The target is a retrovirus-related Pol polyprotein from Elysia marginata, possibly a single domain of it.

Target sequence: MSYFDPSKPTDIIVDASPCGLGAILTQKGHVICYGSRALTQVESRYSQTEREMLAVVYGVEKFYMYLYGSKFTVTTDHKPLLGIVNSSKPCSTRFERWRLRLMPYEFNLGYSPGKLS

Starting minibinder sequence: EPDSPEIKAKKPVLIPQIMELVKQNDPPFAEKFPRLYRNMRKILEQMTLEQLIGFYRFVKAQQ

Structure prediction before any mutation:
Amino acid sequence: MSYFDPSKPTDIIVDASPCGLGAILTQKGHVICYGSRALTQVESRYSQTEREMLAVVYGVEKFYMYLYGSKFTVTTDHKPLLGIVNSSKPCSTRFERWRLRLMPYEFNLGYSPGKLS
Amino acid sequence: EPDSPEIKAKKPVLIPQIMELVKQNDPPFAEKFPRLYRNMRKILEQMTLEQLIGFYRFVKAQQ
């Protein structure tokens, strides 16, 4: 098992592709865990923003045993997501259901550009 | 104690082995998420040999 320390800051990095969702769990420059899953046929028709939000849900729920009960950071390469996650404005039924699934957790959403030269 | 010269020589060999095991265990993670796969490699390069051995054991156990 990788060295997980519940007293140290915890971060997850999430990503979406046209066909799947992926995440890495890290602490202070250590890889703890990782994973991916395929999108369903319905999910494959979601917008890029919807897939990136679903990637957040995937990563948080996959790593719940490390994340529940403490504050953590989620990093995305999809900047528009910051507005959706941080807003109290009404959003689509799909985004509302995902926000409800994330409600038991406390985290900050950060942005990091996905591709550099 | 900081890494000895012998330990430092072992890291460049271990990191590619870890990356290959990750690809074997989760081919879509390696193939469909190049940003995540690249980020993982960069993080591994910053880890100590003890931390790398721990993660190697974790990934190997998934075989």

All structures and changes in binding described here were predicted by computation, not measured.

The first mutant combined R35K and I43V. Checked in silico, it looked like a large downgrade in binding. In the binder's third helix, Arg35 had formed salt bridges with target Asp15 and Asp77 and a hydrogen bond to the Val14 backbone, while Ile43 had rested against target Gly29, His30 and Val31. Neither new residue kept a stable contact. Lysine retains the charge but lacks arginine's broad, hydrogen-bonding guanidinium group, and valine is shorter than isoleucine, so either could have loosened the helix's hold. The starting design was kept.

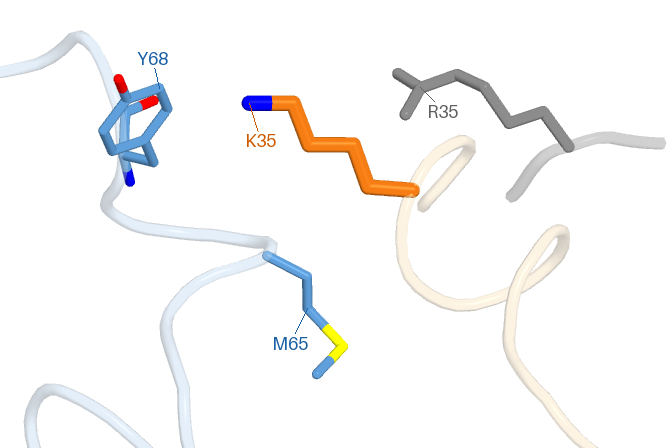
R35K near target Met65 and Tyr68, with the old binder overlaid on the new pose, the old side chain gray, the new one orange and target residues blue. Throughout, dashed lines are the polar contacts of just the one model drawn; the description keeps to bonds found in a majority of the models.

The K32R and E50K mutant, modelled in complex with the target, was seemingly a weaker binder. Arg32, in the second helix, touched target Cys19 just as lysine had. In the fourth helix, Glu50 had only grazed target Tyr3, and Lys50 made no lasting contact. These small differences did not explain the decline, and the pair was dropped.

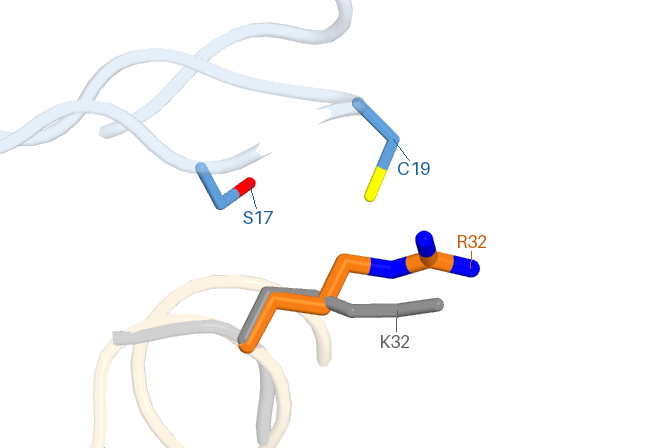
K32R with target Ser17 and Cys19.

Together, L36W and F58I were predicted to disfavor binding strongly. Leu36, in the third helix, had nestled among target Ile13, Asp15, Gly22, Ala23 and Ile24, and Phe58, in the fourth, had lain against target Met1 and Cys33. The mutant could not be placed reliably on the target. Tryptophan may have been too bulky for the leucine's site, or isoleucine too small to replace the ring.

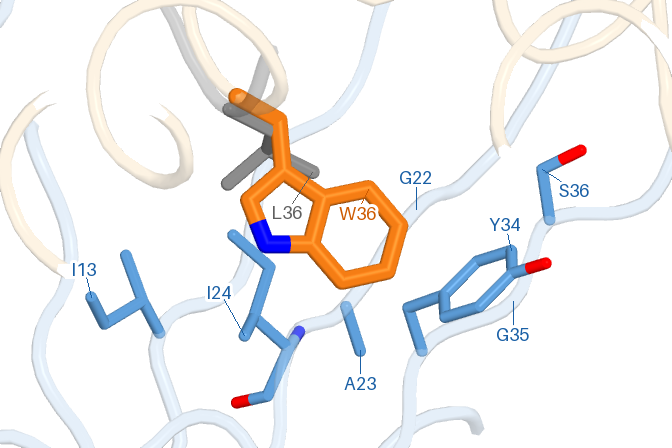
L36W laid onto the earlier design's pose, with target Ile13, Gly22 to Ile24 and Tyr34 to Ser36.

Tested in silico, F29M with Q62M looked like a major step down. Phe29, in the second helix, had touched target Ile24 and Tyr34; methionine kept Tyr34 but traded Ile24 for Gly35. Near the binder's C-terminus, Met62 still lay against target Tyr34 but could not make glutamine's hydrogen bond to it. Loss of either the ring or that bond could have been responsible.

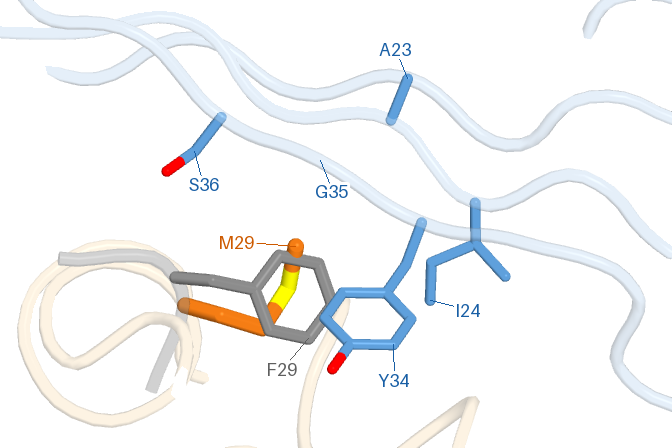
F29M with target Ala23, Ile24 and Tyr34 to Ser36.

The model of the N39L and I43L mutant suggested a stronger binder. Both positions lay in the third helix. Asn39 had only brushed target Ile13 and Ile24, whereas leucine settled against both, a natural match between aliphatic side chains. Leu43 kept target Gly29 and Val31 while giving up His30, and binder Met47 gained contact with Val31. A more continuous hydrophobic face was a plausible cause, although the two substitutions were not tested separately. This mutant became the best design so far.

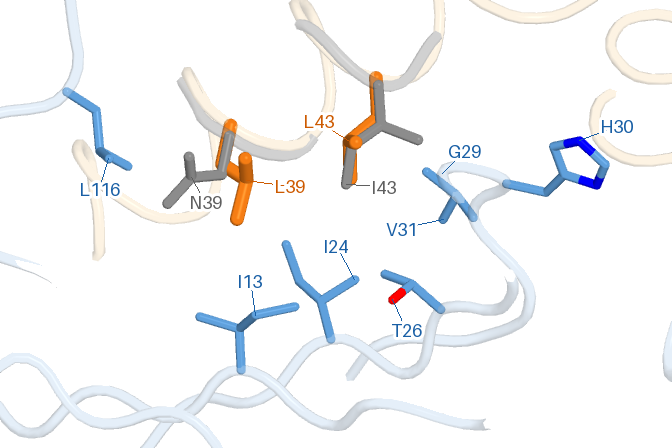
N39L and I43L with target Ile13, Ile24, Thr26, Gly29 to Val31 and Leu116.

F29S and K42N were computed to work heavily against binding. Ser29 made a hydrogen bond to target Ser36, but the ring's contacts with target Ile24 and Tyr34 vanished, and binder Phe33 withdrew from target Asp15, Ala16 and Ser17. Lys42, in the third helix, had merely skimmed target Ser117, and asparagine found no regular partner. The likeliest reading was that a small polar residue at position 29 could not replace the lost nonpolar surface. Neither substitution was kept.

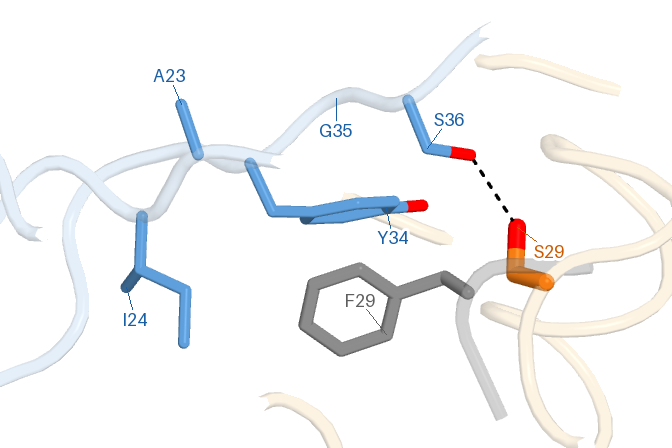
F29S with target Ala23, Ile24 and Tyr34 to Ser36.

F29M was next checked in silico with T48S, and the pair looked like a wash. Met29 again lay along target Tyr34 and Gly35, leaving Ile24, which binder Met40 now touched. Loop position 48 stayed clear of the target as either threonine or serine. Methionine thus appeared tolerable at position 29, casting suspicion on Q62M in the earlier pairing, though the background had since changed. The best design so far stood.

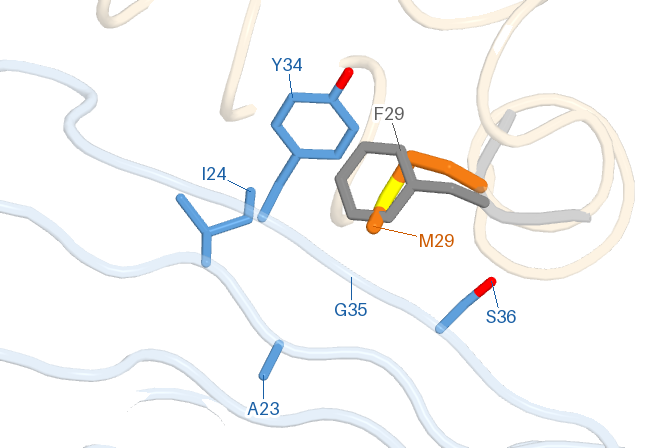
F29M with target Ala23, Ile24 and Tyr34 to Ser36.

Modelled with the target, the F29M and F33Q mutant seemed to bind more tightly. Met29 ran along target Tyr34, Gly35 and Ser36 and formed a backbone hydrogen bond to Ser36, a residue that binder Asp26 and Pro28 now also leaned against. In the loop after the second helix, Gln33 gave up the ring's contacts with target Asp15 and Ser36, kept Ala16, Gly20, Leu21 and Gly22, and hydrogen-bonded to Ser17. Since F29M had brought no gain with T48S, the benefit probably came from F33Q or from the combination, perhaps by letting this segment sit closer to the target strand. Both substitutions were carried forward.

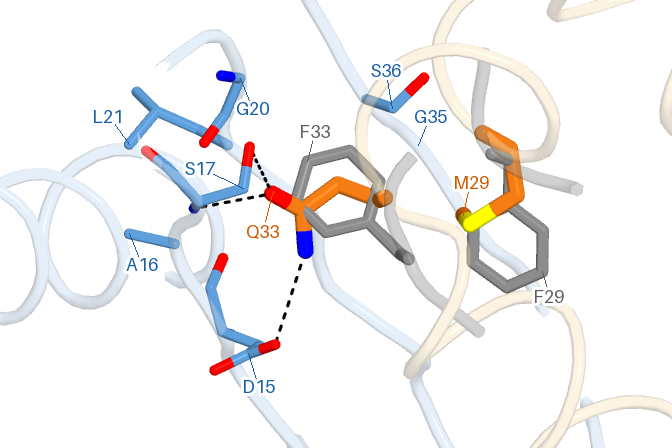
F29M and F33Q with target Asp15 to Ser17, Gly20, Leu21, Gly35 and Ser36.

P28Q and K32S, both in the binder's second helix, had a roughly neutral predicted influence on binding. Gln28 kept proline's contacts with target Ser36 and Arg37 and added Ala38. Ser32 lost lysine's reach to target Cys19 and Ala38 but preserved the backbone hydrogen bond to Ser17. Either the changes offset each other or neither side chain mattered much, and the pair was not adopted.

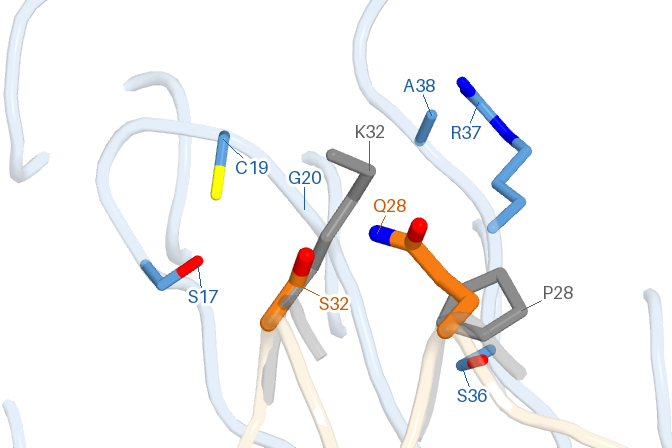
P28Q and K32S with target Ser17, Cys19, Gly20 and Ser36 to Ala38.

Examined in silico, P12A with Q33V looked like an upgrade. Position 12, in the first helix, had no persistent target contact before or after. Val33 touched only target Ala16 and Leu21, giving up the hydrogen bond to Ser17, while binder Leu36 gained contact with target Ile13 and Ala23 and left Leu116. The glutamine's bond was therefore apparently dispensable. Valine may have let Leu36 seat better, or alanine may have steadied the first helix, which proline tends to distort. This mutant became the best design so far.

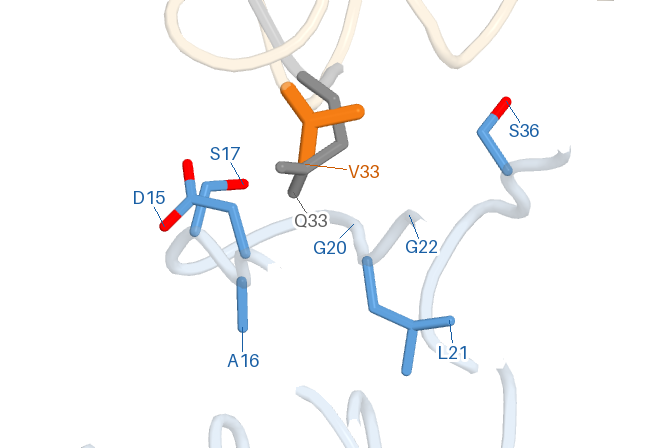
Q33V with target Asp15 to Ser17, Gly20 to Gly22 and Ser36.

The R35I and K42R mutant was, in the modelled complex, seemingly a much weaker binder. Ile35 could not form the salt bridges to target Asp15 and Asp77, and the binder shifted, placing it against target Asp15 to Ser17, Gly20 and Leu21. Arg42 picked up a salt bridge to Asp77, but binder Asp26 lost close contact with target Tyr34 and Ser36. A positive charge farther along the helix apparently could not stand in for Arg35.

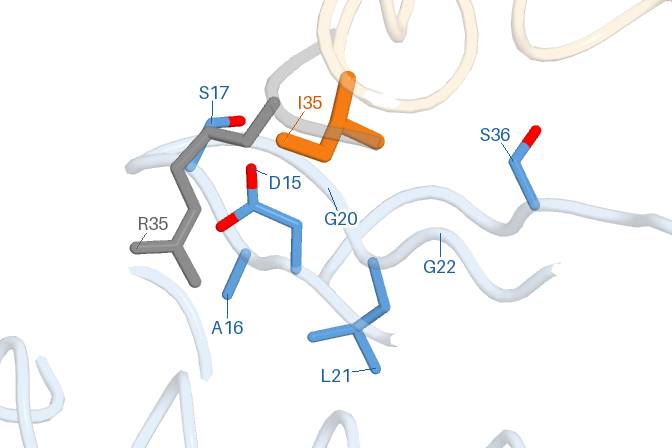
R35I with target Asp15 to Ser17, Gly20 to Gly22 and Ser36, with the old binder overlaid on the new pose.

R35M and L36F, neighbors in the third helix, were predicted to disfavor binding sharply. Met35 kept arginine's contact with target Leu116 but not its salt bridges. Phe36 retained the leucine's partners and added target Val14 and Leu116. That broader contact did not rescue the mutant, perhaps because the target's aspartates were left without their countercharge, though the larger ring may also have strained the fit.

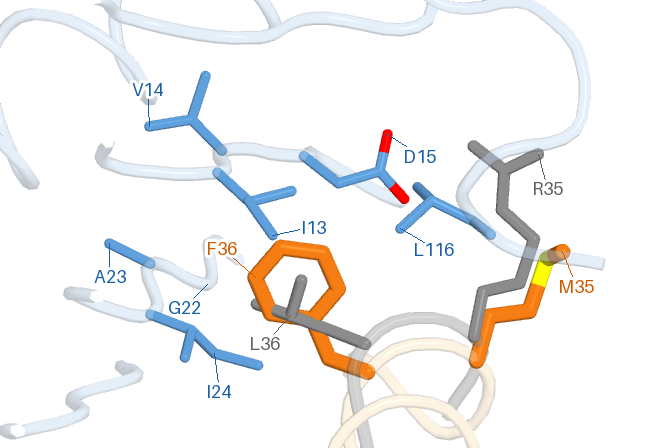
R35M and L36F with target Ile13 to Asp15, Gly22 to Ile24 and Leu116.

In silico, K32H with G54L looked about even. His32 reproduced lysine's contacts with target Cys19 and Ala38 and its backbone hydrogen bond to Ser17. In the fourth helix, Leu54 rested on target Tyr3, which glycine had scarcely reached. This added contact brought no evident benefit, and the best design so far was unchanged.

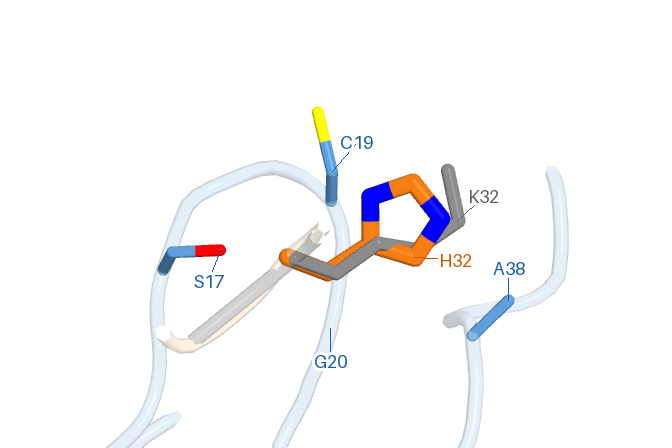
K32H with target Ser17, Cys19, Gly20 and Ala38.

The V33M and Q51L mutant, once modelled, seemed no different as a binder. Met33 extended beyond valine's contacts to target Asp15, Gly20 and Gly22, while binder Leu36 lost target Ile13. Leu51, in the fourth helix, exchanged glutamine's hydrogen bond to target His30 for nonpolar contact with His30 and Tyr3. Gains and losses may have balanced, and neither substitution was kept.

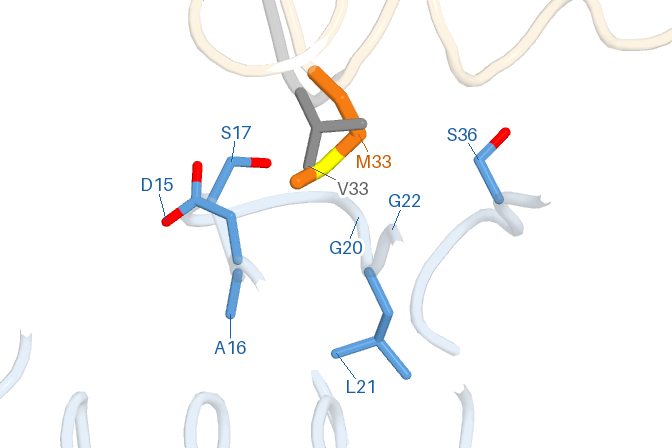
V33M with target Asp15 to Ser17, Gly20 to Gly22 and Ser36.

L36Y and L43S were expected, from the calculation, to impair binding severely. Tyr36 kept target Gly22 to Ile24 but exchanged Ile13 and Asp15 for Ser36, and Ser43 hardly reached target Gly29 and Val31. Binder Asp26 also lost its hydrogen bond to the target's Ser36 backbone. A bulky ring at one position and a small polar group at the other probably unseated the hydrophobic face of the third helix.

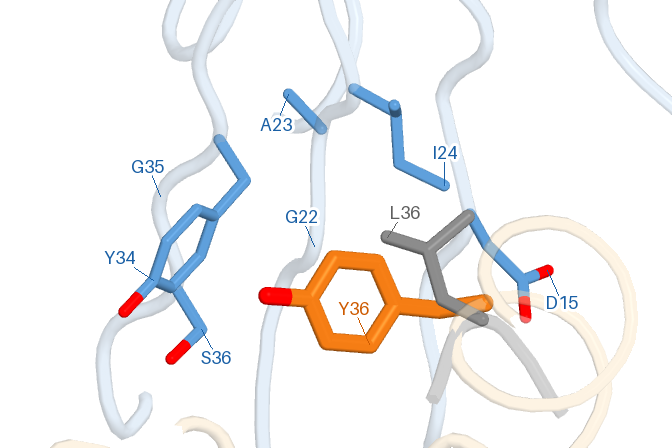
L36Y with target Asp15, Gly22 to Ile24 and Tyr34 to Ser36.

Checked in silico, L36D with M47Q looked like a steep downgrade. No dependable binding arrangement emerged. Aspartate would have put a negative charge among target Ile13, Ala23 and Ile24 and beside Asp15, while glutamine made polar a loop position that had covered target His30 and Val31. Burial of the charge seemed the greater liability, but the two effects were not separated.

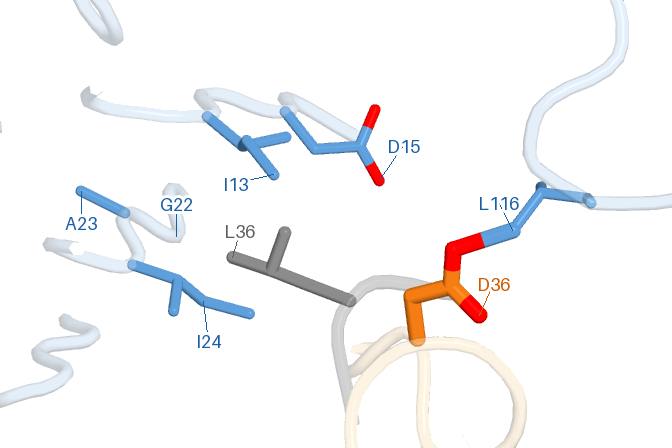
L36D laid onto the earlier design's pose, with target Ile13, Asp15, Gly22 to Ile24 and Leu116.

The best design overall was the one reached with P12A and Q33V. It differed from the start by P12A, F29M, F33V, N39L and I43L, and was predicted to bind far better, with a confidently modelled interface.

Final sequence: EPDSPEIKAKKAVLIPQIMELVKQNDPPMAEKVPRLYRLMRKLLEQMTLEQLIGFYRFVKAQQ

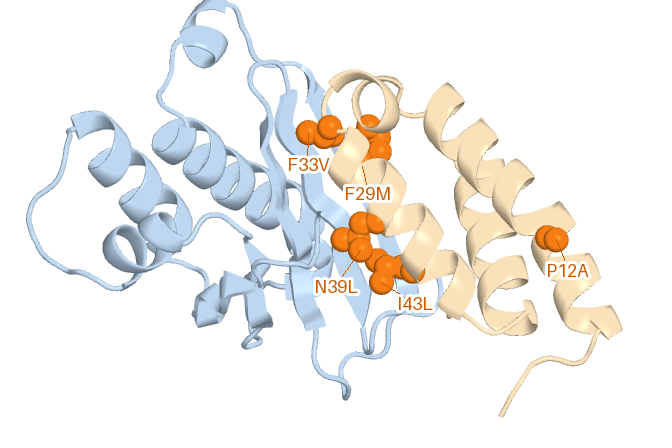
The final complex, with the target pale blue, the binder pale orange and the side chains that differ from the start as orange spheres.

Taken together, the predictions favored a binder that laid a hydrophobic face across the target's strands. Leucines at binder positions 36, 39 and 43 covered target Ile13, Gly22 to Ile24 and Val31, supported by binder Met40, Leu44, Met47, Phe55 and Phe58. Beside this face, they favored arginine at position 35, paired with target Asp15 and Asp77. Along target Tyr34 to Ser36, they favored the hydrogen-bonding Asp26 and a sizeable nonpolar residue such as methionine at position 29. Valine or methionine served at position 33, while positions 28, 32, 51 and 54 accepted some variation without gain.

The predictions argued against replacing Arg35, even with lysine, putting an aromatic or charged residue at position 36, shortening position 43, or placing serine at position 29. Each of these warnings rested on mutants with paired substitutions, and was firmest for positions 35 and 36, where every replacement came with a large predicted loss of binding.